# Editing an antibody Fv against a CENP-V/GFA domain protein

The starting design is an antibody Fv set against the strands and loops of a CENP-V/GFA domain-containing protein from Gammaproteobacteria.

Target: MYQGSCLCGDVQYKVDENITQIECCHCLTCRKAHASAFAMGVTIAKSSFSLIGGAESLKEFESSPGKFRVFCKNCGSHLYAYRVTEPSLIRLRPACLDTDLSSFAVKHIHCENRIVL

Starting design: VH: DVQLQESGPSLVKPSQTLSLTCSVTGDSISDGKWSWIRKFPGNRLEYMGYVFNIGKTFYNPSLKSRISITRDTSKNQYYLDLNSVTTEDTATYYCANYNLDYWGQGTLVTVSA VL: DIVLTQSPATLSVTPGNSVSLSCRASQSVKRFLHWYQQKSHESPRLLIKYASELMSGIPSRFSGSGSGTDFTLSINSVETEDFGMYFCQQDFGLIYTFGGGTKLEIK

A model of the two together, with the target as the first chain:
């Protein structure tokens, strides 16, 4: 069981799925979309995601055909992404969870474009 | 080892504003959500609201015309103001973190003429 | 608002016997249901989070079960320190709500 929110608190959600692994994507699109060394993601069932408040504050950006990155329009926090071809799934951005992330296994992907720090 | 401590008057007259302070040690109130809860005589608990990052607030709609929750991050304190009180506002008031796993010891506030 | 109805209102038990406390939600809260104990002159103490996750330092005689709308707190072999008030609380909705409580008292 998890809950999360954007920085300003307008968007709030609950997750009813057991998360065991998160992915850190180092691709250039993720780096630019998140202004960060990588984007964190975990694929979950859409039915496990409950948007509790702040639907009016969500905005989408189509970063490639059929892929949408969803963020809070008021504070910029990224909440999830989805593909129209996979309507039963979302890619949650776990950095906004209230849960300590140290309990999750971490997998790094698309490291060919990683920033060396 | 987060600790919360309520302070303020124990007696308030009807129509006045009830004002309480929560002092927090062991964590910074700059991050997270910081709550007020009250317990009425007869053991009914009511979640009143919270203050969040950048000073954003959430209030229980039953109270939202009367309630204000504010903070002073330099003092690591947050505050409850409840306007226009009546005897129905007599309760033990608690401060707590958002997950409600750390609570203050509570302060009884009696509203009477 | 999501209403939480606790039953029974009062439960009298002889120490050593086991009890179950009920909490029912007016709509599904999935597993976002928590149990608190409050003894006289104390603050509420979180016992169980997310229906069944026992908090650190809470005796193993306490357990929770349920999901959706029906939840149970069980105390196996009640001890004298267990007497007091028990509340359920949900944080699935924007407005957090508490049940009316169950008083556990010595028979």
């Amino acid at each position: 069981m998890y809950q999360g929110s954007c920085l300003c608190g307008d968007v709030q959600y609950k997750v009813d799925e057991n998360i065991t692994q998160i992915e850190c994507c180092h691709c250039l699109t993720c780096r630019k979309a998140h202004a960060s060394a990588f984007a964190m993601g975990v694929t979950i069932a859409k039915s496990s995601f409950s948007l509790i408040g702040g639907a009016e504050s969500l905005k989408e950006f189509e970063s490639s055909p059929g892929k949408f990155r969803v963020f809070c329009k008021n504070c910029g926090s990224h909440l999830y992404a989805y593909r129209v071809t996979e309507p039963s799934l979302i890619r949650l951005r776990p950095a906004c969870l209230d849960t300590d992330l140290s309990s999750f296994a971490v997998k790094h992907i698309h490291c060919e474009n990683r920033i060396v720090l | 080892d987060v600790q919360l401590q309520e302070s303020g008057p124990s007696l308030v007259k009807p129509s006045q504003t009830l004002s309480l302070t929560c002092s927090v040690t062991g964590d910074s109130i700059s991050d997270g959500k910081w709550s007020w809860i009250r317990k009425f005589p007869g053991n009914r608990l009511e979640y009143m609201g919270y203050v969040f990052n950048i000073g954003k607030t959430f209030y229980n709609p039953s109270l939202k015309s009367r309630i204000s929750i504010t903070r002073d991050t330099s003092k690591n304190q947050y505050y409850l103001d409840l306007n226009s009180v009546t005897t129905e506002d007599t309760a033990t008031y608690y401060c707590a973190n958002y997950n409600l796993d750390y609570w203050g010891q509570g302060t009884l506030v009696t509203v009477s003429a | 608002d999501i209403v939480l109805t606790q039953s029974p209102a009062t439960l009298s038990v002889t120490p050593g016997n086991s009890v179950s406390l009920s909490c029912r939600a007016s709509q599904s809260v999935k597993r976002f249901l928590h149990w608190y104990q409050q003894k006289s002159h104390e603050s509420p103490r979180l016992l169980i989070k997310y229906a069944s996750e026992l908090m650190s330092g809470i005796p193993s005689r306490f357990s929770g079960s349920g999901s959706g709308t029906d939840f149970t707190l069980s105390i196996n072999s009640v001890e004298t320190e267990d007497f007091g008030m028990y509340f359920c609380q949900q944080d699935f909705g924007l407005i957090y709500t508490f049940g009316g409580g169950t008083k556990l008292e010595i028979k």

Structures and binding changes alike reflect a model's prediction of each variant's interface, not measurement. Binder residues carry H: (heavy chain) or L: (light chain), and target residues have no prefix. Numbering is sequential along each chain.

The heavy chain's CDR-H2 loop covers Cys8 and Gly9, while H:Lys33 and H:Tyr50 hydrogen-bond to Gln12 and CDR-H3 meets Gln3. The light chain lies against Met1, Lys14 and Ile52, with polar links to Asp16, Ser47 and Ser50.

## Mutant 1: L:Asp91Gln and L:Leu94Phe

In CDR-L3, the backbone of L:Asp91 hydrogen-bonds to Lys14, and L:Leu94 rests on Ile52. Per the model, these edits probably lower affinity sharply.

The mutant cannot be placed reliably. Losing a negative charge near Lys14 or crowding Ile52 with a ring could be responsible.

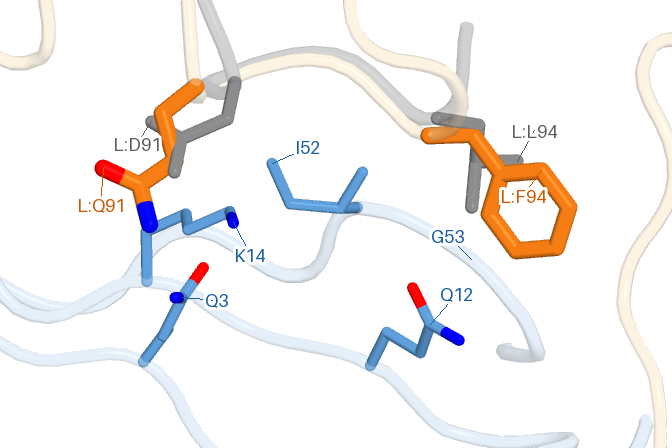
L:Asp91Gln and L:Leu94Phe near Lys14 and Ile52, with old side chains gray, new ones orange and target residues blue. Here and below, any dashes link polar atoms that lie close in one sampled model; the text goes by what most predictions agree on, which may be fewer bonds.

## Mutant 2: H:Phe52Met and H:Asn53Arg

In CDR-H2, H:Phe52 covers Cys8 and Gly9, while H:Asn53 only grazes Leu7. Between the running best and this mutant, the better predicted binder is the mutant, so both edits carry forward.

H:Met52 keeps the Gly9 contact. H:Arg53 lies along Leu7 and hydrogen-bonds to Ser5 and the backbones of Cys6 and Leu7. Nearby, H:Lys33 and H:Lys56 gain salt bridges to Asp98 and Asp10, respectively. Arginine's reach and multiple hydrogen-bond donors plausibly suit this loop, though methionine may contribute too.

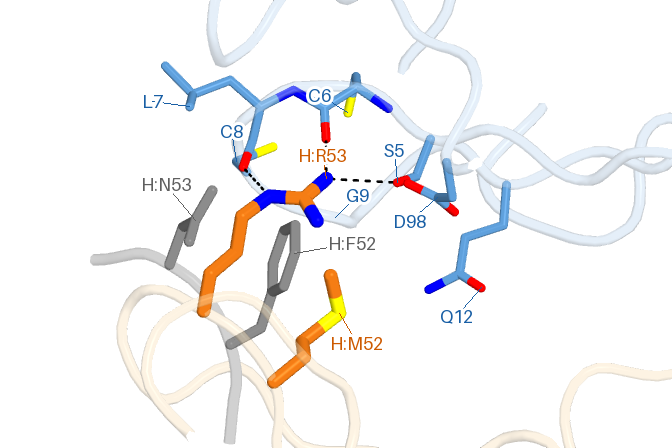
H:Phe52Met and H:Asn53Arg beside the target stretch from Ser5 to Gly9.

## Mutant 3: H:Met52His and L:Phe32Met

H:Met52 touches Gly9, and L:Phe32 in CDR-L1 sits against Met1 and Lys14. If these edits go ahead, the running best is expected to remain much the better binder.

No dependable pose emerges. The flat phenylalanine ring may support those two long target side chains, or polar histidine may fit poorly against Gly9.

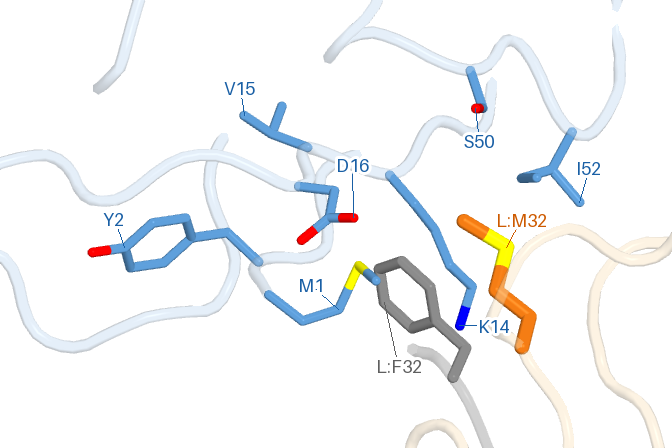
L:Phe32Met among Met1, Lys14 and Asp16.

## Mutant 4: H:Met52Gln and L:Phe32Leu

The same contacts are at stake: H:Met52 with Gly9, and L:Phe32 with Met1 and Lys14. The model suggests a steep fall in affinity.

The placement is again uncertain. Leucine is hydrophobic but lacks a flat face, and glutamine has roughly methionine's length but is polar. Either difference could matter.

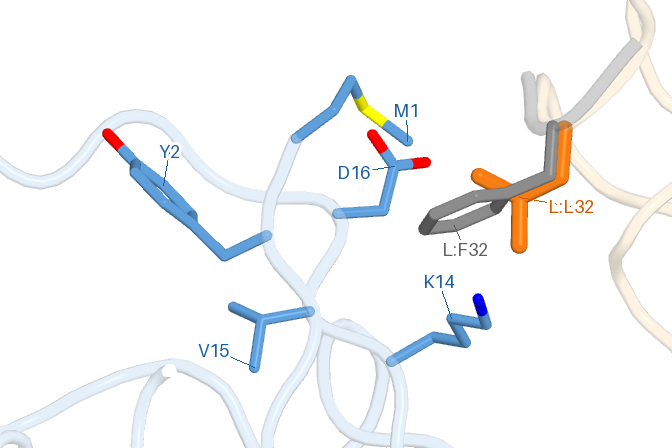
L:Phe32Leu, laid onto the earlier design's pose, near Met1 and Lys14.

## Mutant 5: H:Ile54Arg and L:Tyr50Trp

H:Ile54 in CDR-H2 contacts Cys8, and L:Tyr50 in CDR-L2 contacts Met1. Of the two designs, the running best is predicted to bind better.

L:Trp50 still meets Met1, but H:Arg54 finds no lasting partner, and the salt bridge from L:Arg31 to Asp16 disappears. The larger residues seem to disturb existing contacts without adding any.

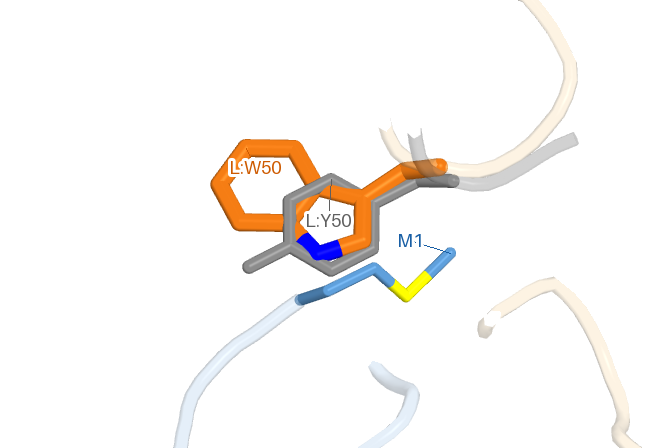
L:Tyr50Trp next to Met1.

## Mutant 6: H:Arg53Phe and H:Lys56Glu

H:Arg53 holds Ser5 through Leu7, and H:Lys56 pairs with Asp10. With these CDR-H2 edits made, the running best stays far ahead in predicted binding.

There is no trustworthy pose to inspect, but chemistry suggests two causes: phenylalanine cannot supply arginine's hydrogen bonds, and glutamate should repel Asp10.

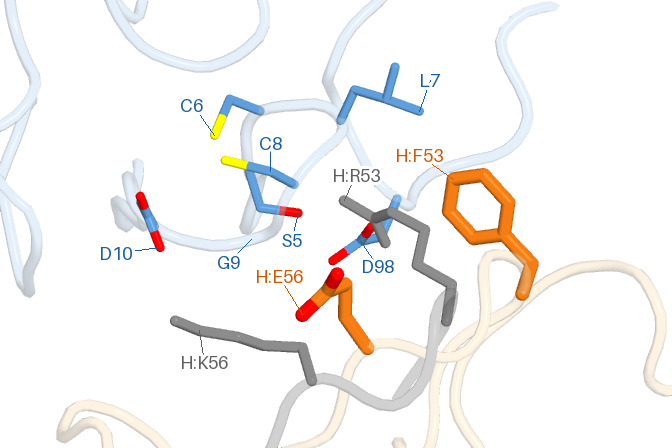
H:Arg53Phe and H:Lys56Glu near Ser5, Leu7 and Asp10.

## Mutant 7: L:Phe32Tyr and L:Asp91Trp

L:Phe32 touches Met1 and Lys14, and L:Asp91 bonds to Lys14 through its backbone. According to the model, this pair probably weakens binding.

L:Trp91 keeps the backbone bond and adds packing against Gln3 and Lys14. However, L:Tyr32 loses Met1, and L:Arg31 loses both Met1 and Asp16. The added bulk may push CDR-L1 out of place.

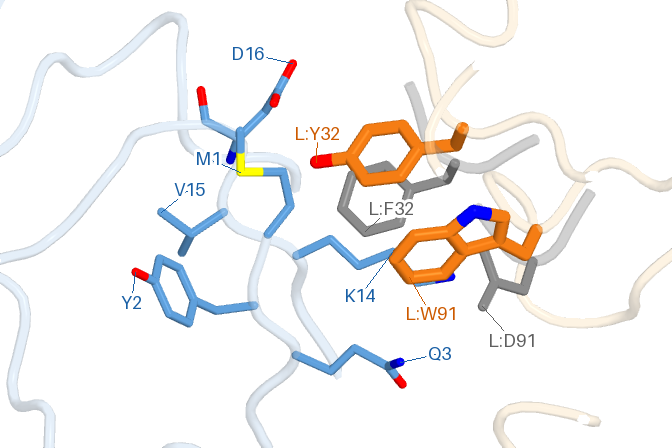
L:Phe32Tyr and L:Asp91Trp with Met1, Gln3, Lys14 and Asp16.

## Mutant 8: H:Lys33Arg and H:Tyr98His

H:Lys33 in CDR-H1 bonds to Gln12 and Asp98, while H:Tyr98 in CDR-H3 leans on Gln3. Set against the running best, the mutant is the better predicted binder, and both edits are kept.

H:Arg33 retains lysine's partners and also reaches Gln3. H:His98 hydrogen-bonds to Gln3 as H:Asn99 lets go of it, and H:Arg53 gains a salt bridge to Asp98. A better-fitting polar network is the likely benefit, and either edit may supply it.

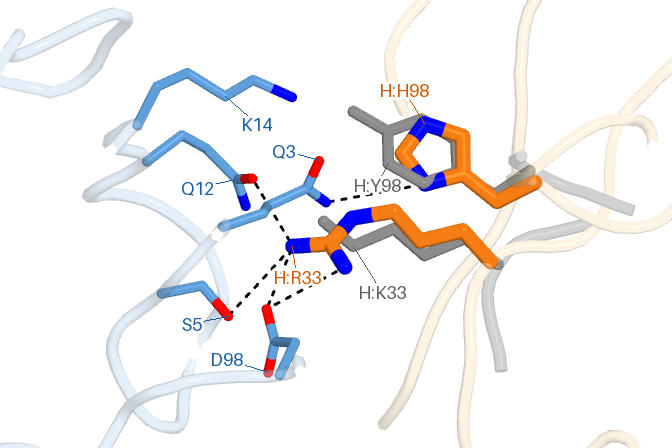
H:Lys33Arg and H:Tyr98His around Gln3, Gln12 and Asp98.

## Mutant 9: H:Arg53Thr and L:Tyr96Gln

H:Arg53 engages Ser5 through Leu7 and Asp98, whereas L:Tyr96 in CDR-L3 only brushes Gln3 and Lys14. Should these edits go ahead, the running best is expected to remain the stronger binder.

H:Thr53 scarcely reaches Leu7, and L:Gln96 makes no persistent contact. Threonine is probably too short to replace arginine, and it offers Asp98 no charge.

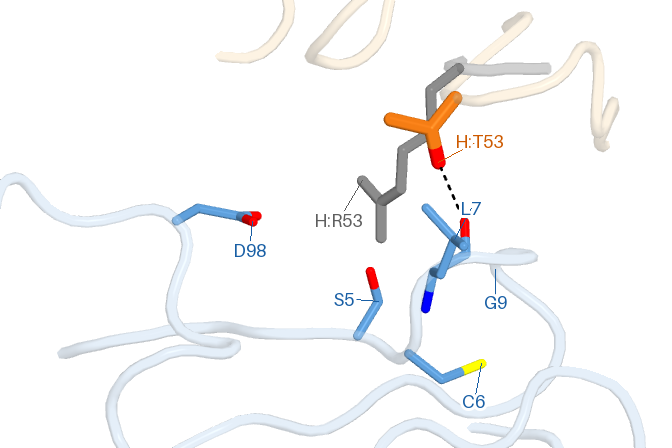
H:Arg53Thr facing Ser5, Cys6, Leu7 and Asp98.

## Mutant 10: H:Arg33Asn and L:Phe32Val

H:Arg33 contacts Gln3, Gln12 and Asp98, and L:Phe32 contacts Met1 and Lys14. The model points to a large loss of affinity.

It settles on no clear pose. Shortening both side chains may loosen the heavy and light chains' holds at once.

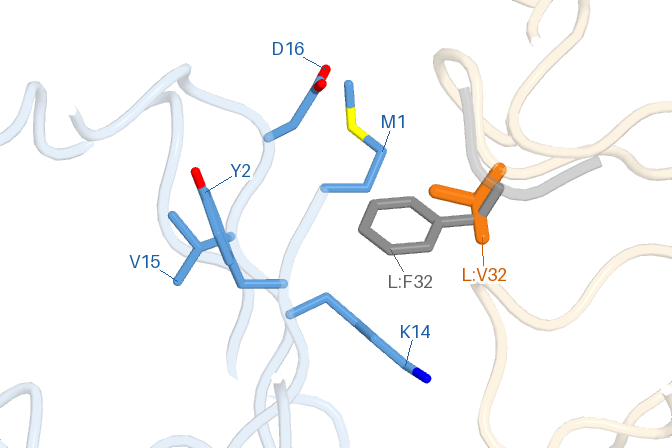
L:Phe32Val, superimposed on the earlier design's pose, near Met1 and Lys14.

## Mutant 11: H:Arg33Lys and L:Leu94Tyr

H:Arg33 spans Gln3, Gln12 and Asp98, while L:Leu94 nestles against Gln12 and Ile52. Of the two designs, the better modelled binder is the running best.

H:Lys33 keeps only Gln12, H:Arg53 also loses Asp98, and L:Tyr94 merely skims Ile52. New polar bonds elsewhere apparently fail to offset the lost packing and Asp98 salt bridges.

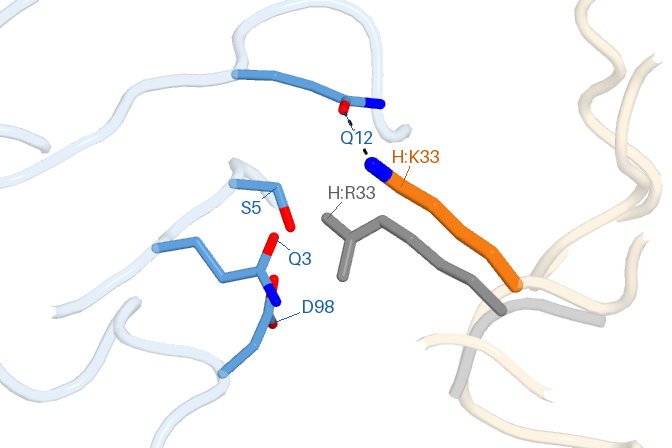
H:Arg33Lys with Gln3, Gln12 and Asp98.

## Mutant 12: H:Ile54Leu and L:Gly93Ser

H:Ile54 rests on Cys8, and L:Gly93 in CDR-L3 grazes Ile52. With these edits in place, the running best is predicted to be outperformed, so both carry forward.

H:Leu54 only brushes Leu7 and Cys8, and L:Ser93 remains marginal at Ile52, so their own contacts do not explain the gain. It may be indirect: L:Lys30 gains a salt bridge to Asp16, L:Phe32 also reaches Asp16, and H:Tyr50 hydrogen-bonds to Gln12.

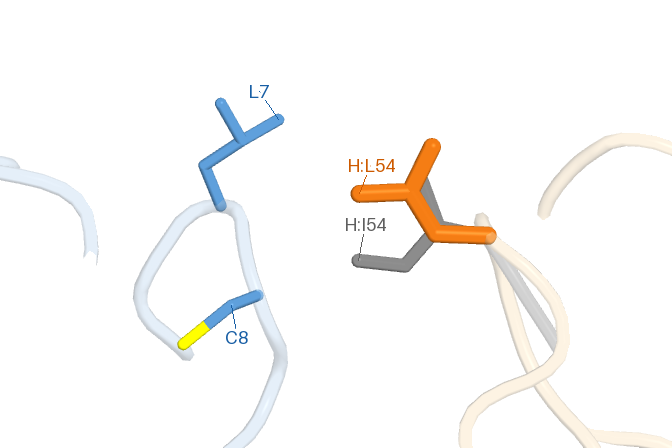
H:Ile54Leu beside Leu7 and Cys8.

## Mutant 13: H:Arg33Lys and L:Lys30Arg

H:Arg33 now bonds to Ser5, Gln12 and Asp98. L:Lys30 in CDR-L1 bonds to Asp16, Ser50 and the Ser47 backbone. Per the model, these swaps probably reduce affinity.

H:Lys33 holds only Gln12, and L:Arg30 keeps its hydrogen bonds but lacks the Asp16 salt bridge. Both charges are preserved, so geometry is the likelier problem.

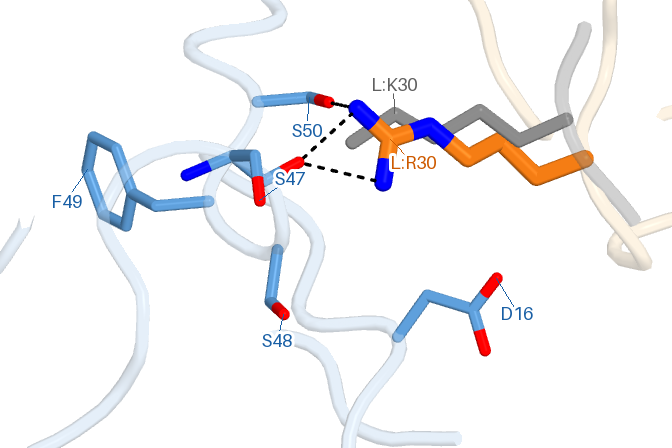
L:Lys30Arg near Asp16, Ser47 and Ser50.

## Mutant 14: H:Arg53Lys and H:Leu54Asp

H:Arg53 hydrogen-bonds along Ser5 through Leu7, and H:Leu54 lightly touches Leu7 and Cys8. Between mutant and running best, the stronger computed binder is the running best.

H:Lys53 retains only Leu7, H:Asp54 has no stable partner, and H:Arg33 loses Gln12 and Asp98. Lysine's single amino group probably cannot span arginine's partners, and aspartate may suit these nonpolar neighbours poorly.

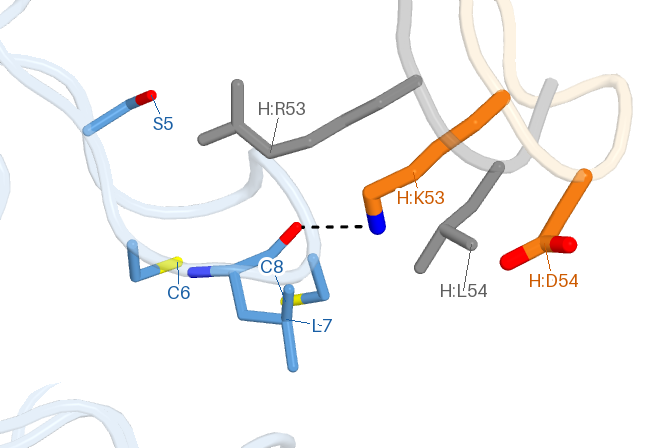
H:Arg53Lys and H:Leu54Asp alongside Ser5 through Cys8.

## Mutant 15: H:Arg33Lys and L:Leu33Phe

H:Arg33 links Ser5, Gln12 and Asp98, while L:Leu33 in CDR-L1 has no regular target contact. If these edits go ahead, the running best is expected to be roughly matched, so it stays.

L:Phe33 likewise stays clear of the target. H:Lys33 loses Ser5 but keeps Gln12 and Asp98, and H:Asn99 regains Gln3. Lysine may therefore suffice here when the salt bridge survives.

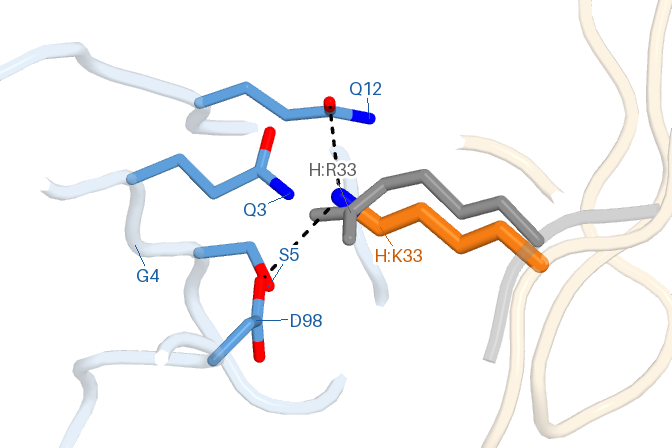
H:Arg33Lys among Ser5, Gln12 and Asp98.

## The resulting design

The overall best is mutant 12, which carries H:Lys33Arg, H:Phe52Met, H:Asn53Arg, H:Ile54Leu, H:Tyr98His and L:Gly93Ser. It is predicted to bind far better than the start, with a confidently modelled interface.

Final design: VH: DVQLQESGPSLVKPSQTLSLTCSVTGDSISDGRWSWIRKFPGNRLEYMGYVMRLGKTFYNPSLKSRISITRDTSKNQYYLDLNSVTTEDTATYYCANHNLDYWGQGTLVTVSA VL: DIVLTQSPATLSVTPGNSVSLSCRASQSVKRFLHWYQQKSHESPRLLIKYASELMSGIPSRFSGSGSGTDFTLSINSVETEDFGMYFCQQDFSLIYTFGGGTKLEIK

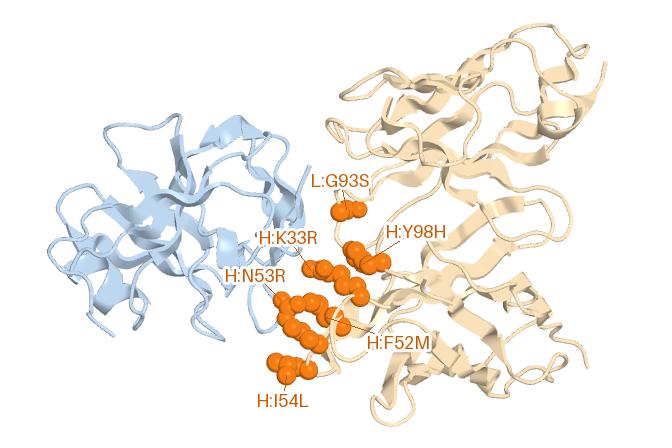
The whole final complex, with the target pale blue, the binder pale orange and side chains that differ from the start as orange spheres.

## What this target wants

On the heavy chain, the predictions favor long, positive side chains: H:Arg53 for Ser5 and the adjoining backbone, H:Lys56 for Asp10, and H:Arg33 (or sometimes lysine) for Gln12 and Asp98. They favor nonpolar H:Met52 and H:Leu54 beside Leu7 through Gly9.

On the light chain, they favor L:Lys30 for Asp16, Ser47 and Ser50, aromatic L:Phe32 across Met1 and Lys14, acidic L:Asp91 beside Lys14, and hydrophobic L:Phe92 and L:Leu94 on Ile52.

They disfavor replacing H:Arg53 or L:Phe32, putting acids at H:54 or H:56, and placing bulky rings at L:91 or L:94. Because every mutant pairs two edits, each single-position preference remains an inference.